The target is an HPt domain-containing protein from Oxalobacteraceae, possibly a single domain of a larger chain. Its site is mostly helical, with leucine and phenylalanine side chains lying alongside basic and small polar residues.

Target sequence: MATVQPADQQFFARLAELNEKFAARLPSTMERLAALSQQLERAGEPGFDVAPAAGEVQAMLHTLAGSAATFGFRGLGHHARLLEQRLRVLRAFDVVAATEWQAWRAELDEYVRVAHRDPKSLG

The starting design is a three-helix minibinder of 73 residues: SDEDEEILREIIRQANPVLEMMEDILDGDDDDEALRELRRRARRLLRKIDDFEENNEFSGFLRRVAKLLRRIV

Modelled complex:
Amino acid sequence: MATVQPADQQFFARLAELNEKFAARLPSTMERLAALSQQLERAGEPGFDVAPAAGEVQAMLHTLAGSAATFGFRGLGHHARLLEQRLRVLRAFDVVAATEWQAWRAELDEYVRVAHRDPKSLG
Amino acid sequence: SDEDEEILREIIRQANPVLEMMEDILDGDDDDEALRELRRRARRLLRKIDDFEENNEFSGFLRRVAKLLRRIV
């Protein structure tokens, strides 16, 4: 095999740096998701507008689903995709019972709790 | 061999843009098109590595790059 020089080391040092940057942003991402989940506590109640908080949660889950595996967090991305898919279903209907919203929120809260503690454990 | 070394250098050269695209994604580019382009580039490079390794016994660097690329695609 041809000797692969310091360029190898630089490549993987850079990759490690990118993975670390992604990981370093996860605590604040999870804190924001937790805050948005709290804003949805009354989801399904008459007159409560889910759109602002649910829209932001959907966008954040979409980003995690699309990119987390790239940086070495496959399980984090996979579960974000499942949560996003369920949220899209809930948002597609004019009327969704509060129990359906709260069941999804419970799963989101568990995802946030686990990912905040150890994002690698999801996968 | 000189030919194998040139192929290896070209693979390294094509791997660096993958890191640049990953950095762009980190910097807030959550565009689905950007992710699809990253995956297309990763697939093309992975095919080059697989073809090269099929004809050569290589370790270390190329296996680790292929591992990254398989994670992306």

All structures and outcomes here are computed predictions, with no measured affinity behind them.

Initially, binder helix 1 lies against target F11, L15, L18 and F71, helix 2 meets target H62 and G66, and helix 3 reaches target F12 and T70. Each design is built on and compared with the reference, meaning the best design so far.

## Design 1: L26K

L26K underperforms the starting design in silico by a wide margin. Binder L26, in helix 1, sits among target L18, K21, F22 and F71, with a backbone hydrogen bond to R25. The variant has no reliable placement, but a positive charge probably suits neither this nonpolar patch nor its basic rim.

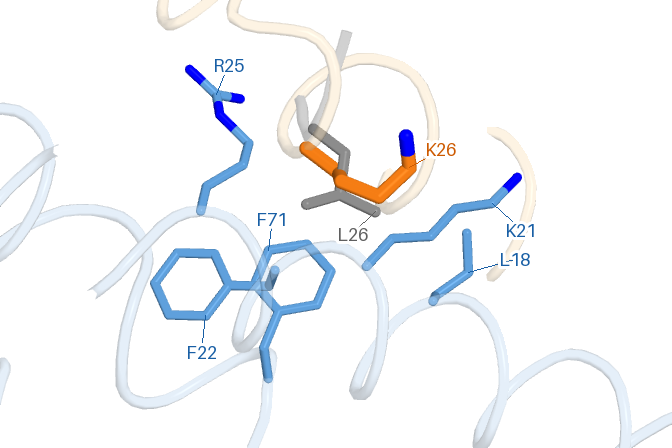
L26K is shown with the old side chain in gray, the new one in orange, and target L18, K21, F22, R25 and F71 in blue. These views use one predicted model apiece and draw its polar contacts as dashes; only those that persist from model to model count as bonds in the text.

## Design 2: E20D

E20D outperforms the reference in silico and is carried forward. In binder helix 1, E20 has no lasting target contact, whereas D20 forms a salt bridge with target R14. The charge is unchanged, so the shorter side chain may simply position its carboxylate better.

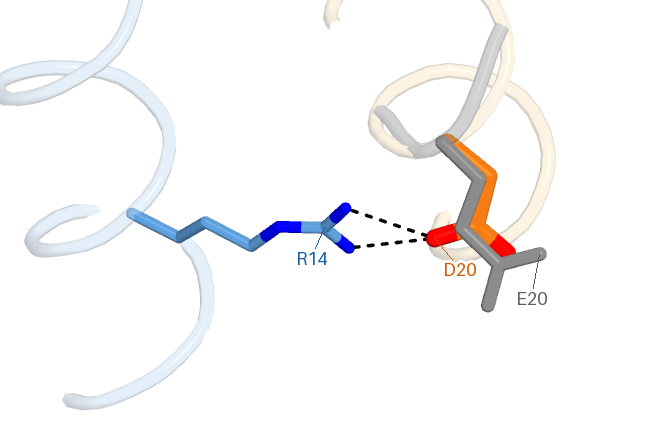
E20D is shown beside target R14.

## Design 3: E23P/L38I/R39F/R70T

E23P/L38I/R39F/R70T strongly underperforms in silico. In the reference, binder E23 pairs with target R14 and touches L18, while binder R39 hydrogen-bonds to the target G66 backbone. Binder L38 and R70 make little or no contact. The variant's placement is uncertain. Proline may distort helix 1, and phenylalanine cannot supply arginine's hydrogen bond, but neither effect is isolated.

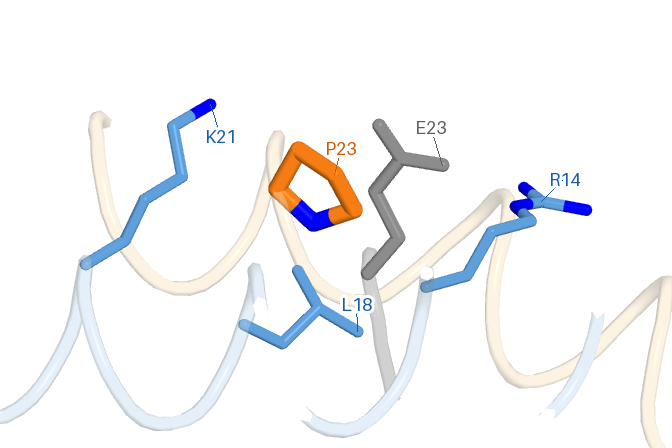
E23P appears with target R14, L18 and K21.

## Design 4: E5N/L26N/D32S/L38I

With E5N/L26N/D32S/L38I, the binder underperforms markedly in silico. Binder N26 stays in leucine's patch and hydrogen-bonds to target R25 and the L18 backbone. Binder S32 loses the helix 2 hydrogen bond to target H62, while binder N5 and I38 make no steady contact. The new polar bonds may not repay the loss of leucine's nonpolar surface and the H62 bond.

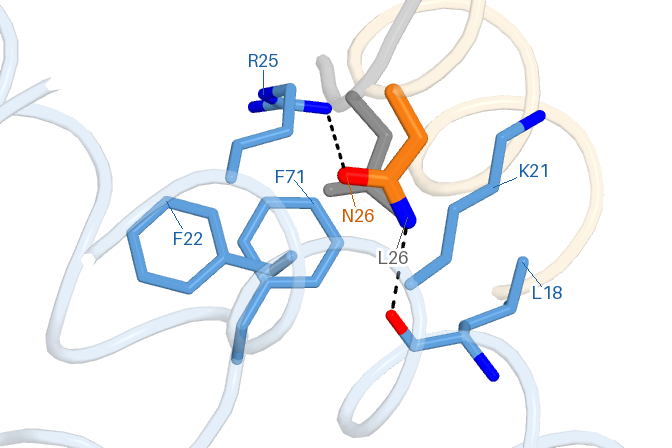
L26N is drawn among target L18, K21, F22, R25 and F71.

## Design 5: R9A/D32E/F58L/R70K

R9A/D32E/F58L/R70K roughly matches the reference in silico and is not retained. Binder position 9 loses a hydrogen bond to target T3, and position 58 loses contact with target V4. Binder E32 only grazes target H62, and binder K70 stays unengaged. These contacts appear dispensable, or are offset by new packing of binder F61 and V65 against target F11.

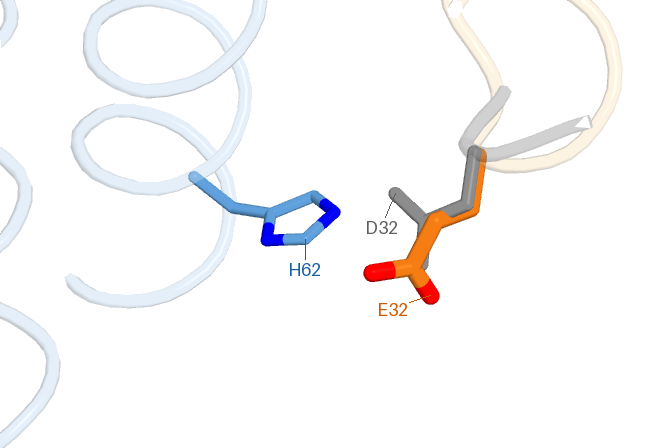
D32E is shown near target H62.

## Design 6: E5N/M22R/E57Y/R64E

In silico, E5N/M22R/E57Y/R64E underperforms severely. In the reference, binder M22 nestles against target L15, T70 and F71, and binder R64 rests on target F12; the other positions lack steady partners. No dependable complex emerges. Placing arginine in methionine's largely nonpolar surroundings is a plausible cause, though not separately tested.

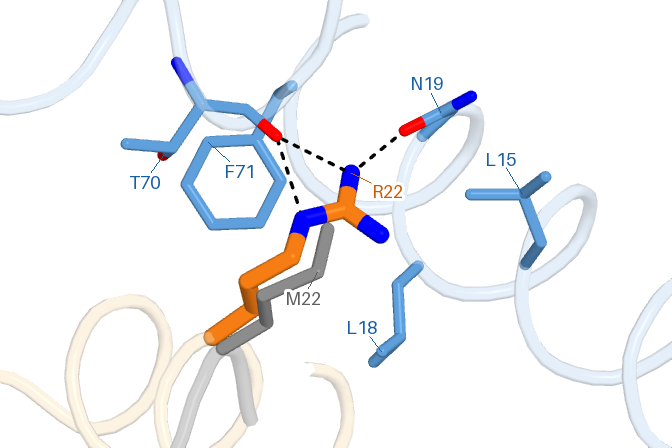
M22R appears with target L15, L18, N19, T70 and F71.

## Design 7: A15D/E23M/F61L/I72A

A15D/E23M/F61L/I72A greatly underperforms in silico. Every replaced residue touches the target: A15 at F11, E23 at R14 and L18, F61 at D8 and F12, and I72 at T70. The new contacts cannot be assigned. A charge beside target F11, a missing salt bridge and smaller helix 3 side chains could all contribute.

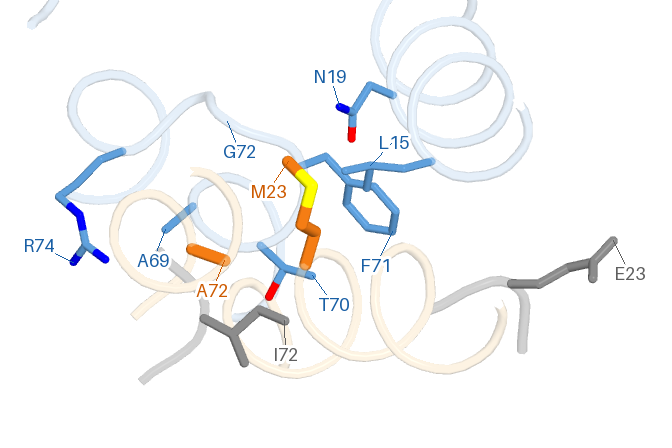
E23M and I72A are overlaid on the earlier design's pose, with target residues including L15, T70 and F71.

## Design 8: L26I

L26I is about level with the reference in silico, so leucine stays. Binder I26 keeps the packing against target L18, K21, F22 and F71 but loses the contacts with R25, while binder D27 gains a salt bridge to target K21. The patch appears to accept either aliphatic isomer, in contrast to lysine.

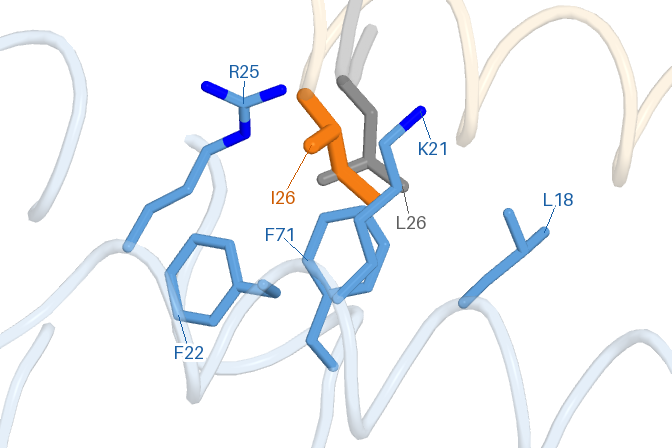
L26I is shown among target L18, K21, F22, R25 and F71.

## Design 9: M22Q/L26I/D32N/R39L

M22Q/L26I/D32N/R39L underperforms by a large margin in silico, and its position on the target is unresolved. Because L26I is tolerated alone, the other replacements are likelier causes. Glutamine brings polarity to methionine's place beside target L15 and F71. In helix 2, asparagine removes the charge near target H62, and leucine cannot reproduce arginine's bond to target G66.

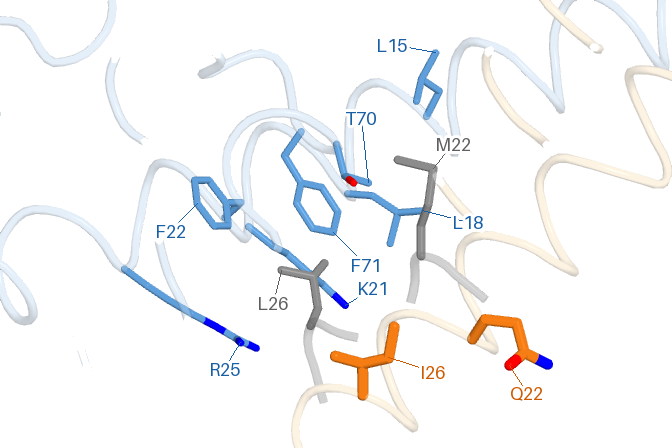
L26I and M22Q are overlaid on the earlier design's pose, with target residues including L15, L18, F22 and F71.

## Design 10: D29G

D29G makes little difference in silico and is not kept. Neither aspartate nor glycine at this binder loop position holds a steady target contact here, which fits the neutral result.

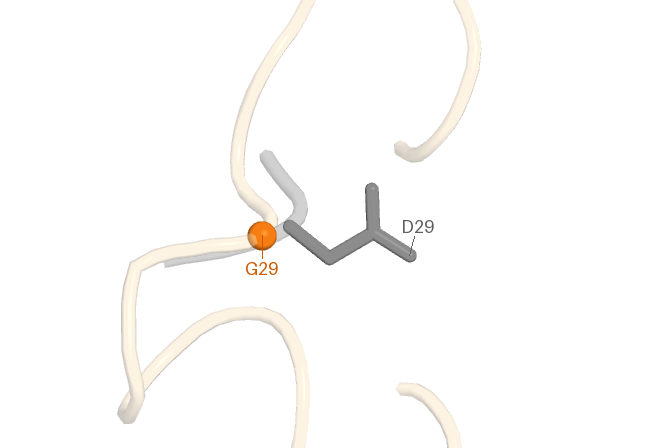
D29G is shown with no target residue near enough to draw.

## Design 11: R9Q/I12L/L19R/E23L

The helix 1 combination R9Q/I12L/L19R/E23L sharply underperforms in silico. In the reference, binder L19 lies against target F11, R14, L15 and L18, and binder E23 pairs with target R14. Binder R9 bonds to target T3, and binder I12 brushes target V4 and A7. The variant cannot be placed reliably. Arginine at position 19 may disrupt nonpolar packing and repel target R14, which also loses an acidic partner.

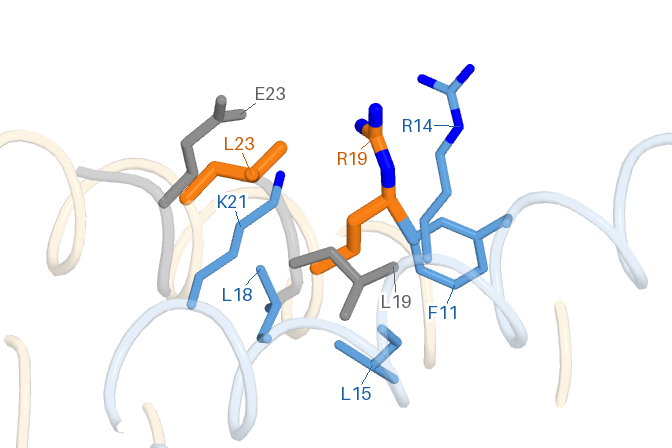
L19R and E23L appear with target F11, R14, L15, L18 and K21.

## Design 12: E5F/L35W/R64Y/L68K

E5F/L35W/R64Y/L68K underperforms heavily in silico. The new aromatic residues all find target partners: F5 gains V4, W35 meets S67, T70 and F71 instead of G66, and Y64 retains F12. However, binder K68 keeps target L15 but loses F11, and binder D32 loses its bond to target H62. Lysine's charge in a nonpolar area, or tryptophan's bulk, may outweigh the added packing.

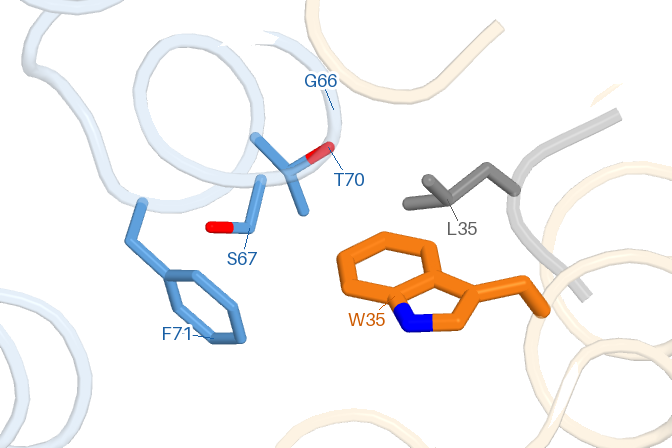
L35W is drawn beside target G66, S67, T70 and F71.

## Design 13: N16W/D24E/L26I/D30G

N16W/D24E/L26I/D30G outperforms in silico and becomes the reference. Where binder N16 only skims target F11 and R14, W16 lies against Q10, F11 and R14. Binder I26 preserves leucine's contacts, E24 remains unengaged, and G30, like the aspartate before it, grazes target T63.

Nearby, binder D27 gains a salt bridge to target K21, and binder D29 gains one to target R25 plus a backbone hydrogen bond to T63. Binder D20 loses its bridge to target R14. Tryptophan's broad ring suits aromatic and arginine neighbours, and glycine may let the loop adjust, but no single replacement can be credited.

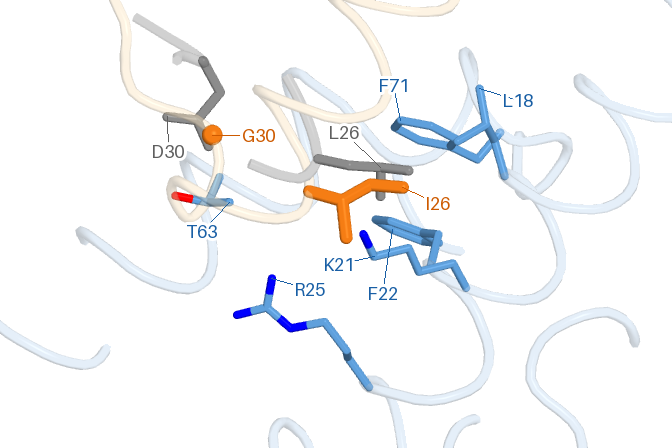
L26I and D30G are shown with target L18, K21, F22, R25, T63 and F71.

## Design 14: M22Q/R39I/F58K/L68V

Against the new reference, M22Q/R39I/F58K/L68V strongly underperforms in silico. Binder Q22 hydrogen-bonds to the target T70 backbone but gives up L15. Binder I39 loses the bond to target G66, binder V68 no longer reaches target F11, and binder K58 loses a faint contact with target M1. Binder D29 also releases target R25 and T63. Thinner nonpolar packing and lost polar links probably act together.

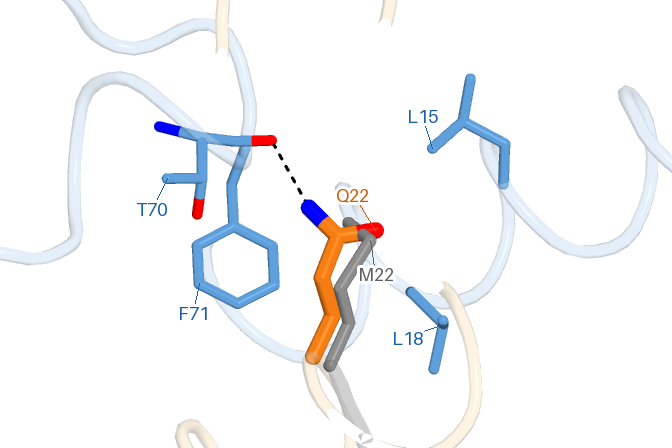
M22Q appears with target L15, L18, T70 and F71.

## Design 15: I72Q

I72Q underperforms in silico. At the end of binder helix 3, glutamine keeps isoleucine's contact with target T70 and adds a hydrogen bond to it, but binder R71 loses its bond to the T70 backbone. The new interaction may displace a more useful one.

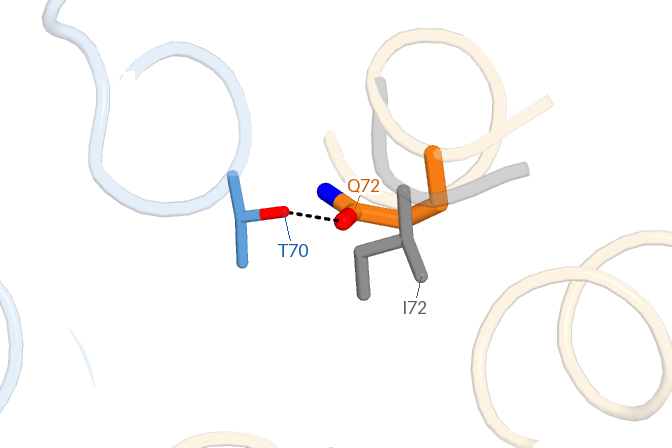
I72Q is shown beside target T70.

## Design 16: L19V/E23G/E57Y/R71V

With L19V/E23G/E57Y/R71V, the design greatly underperforms in silico. Binder V19 no longer reaches target L18, and binder G23 forfeits salt bridges to target R14 and K21. Binder V71 loses the hydrogen bonds to the target A69 and T70 backbone, while binder Y57 finds no steady partner. Shorter side chains seem unable to span these gaps, and glycine may also destabilize helix 1.

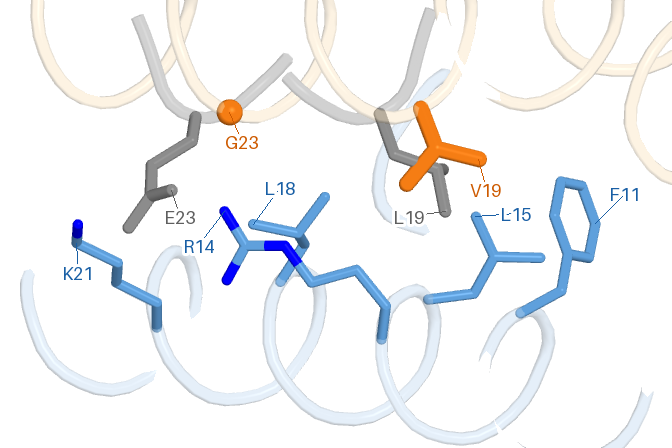
L19V and E23G are drawn with target F11, R14, L15, L18 and K21.

## Design 17: R64M

R64M performs comparably to the reference in silico and is not adopted. In binder helix 3, methionine rests on target F12 as arginine does, suggesting that this contact needs no positive charge.

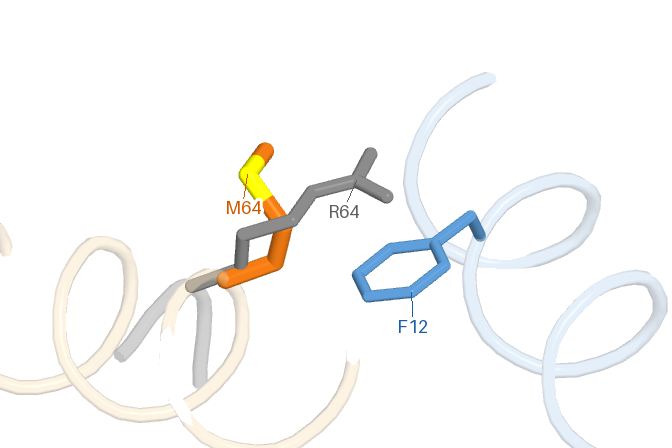
R64M appears beside target F12.

## Design 18: R64I

R64I leaves performance essentially unchanged in silico, and arginine stays. Binder I64 has no steady contact with target F12, and binder F61 loses its own. Packing at F12 therefore seems to contribute little in this setting.

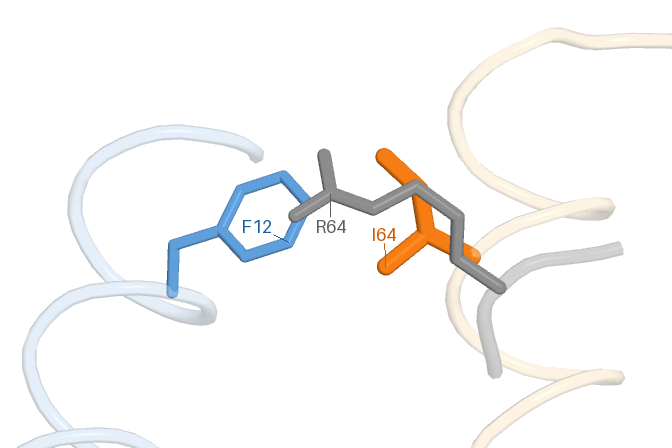
R64I is shown with target F12.

## Final design

The best design overall is design 13, which carries N16W/E20D/D24E/L26I/D30G relative to the start. It outperforms the starting design in silico, and its interface is predicted with confidence.

Final sequence: SDEDEEILREIIRQAWPVLDMMEEIIDGDGDDEALRELRRRARRLLRKIDDFEENNEFSGFLRRVAKLLRRIV

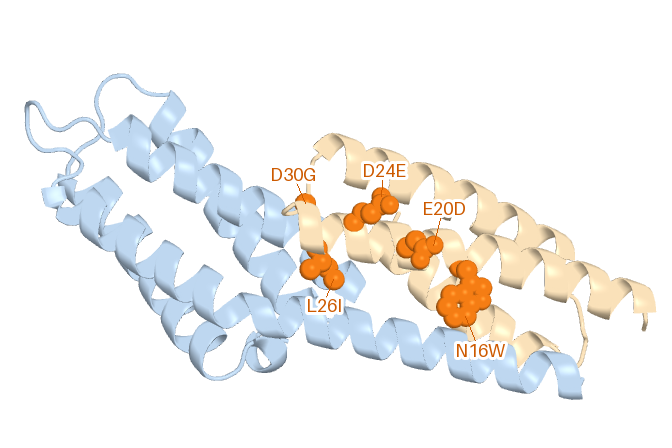
The final complex shows the target in pale blue and the binder in pale orange, with side chains that differ from the start as orange spheres.

The predictions favor a nonpolar binder face over target F11, L15, L18, F22 and F71, supplied by binder A15, L19, M22, L68 and leucine or isoleucine at position 26. Binder W16 and G30 belong to a favored combination, although their separate effects are unknown. Acidic binder residues, finally E23, D27 and D29, complement target R14, K21 and R25. Binder R39 and R71 reach the target backbone at G66, A69 and T70, and isoleucine is preferred to glutamine at binder position 72. Binder position 64 is permissive.

The predictions disfavor lysine at binder position 26. On the less direct evidence of combined replacements, they also disfavor charged or polar residues elsewhere on the nonpolar face, proline or glycine at binder position 23, and shortening the side chains that reach the central patch or the target backbone.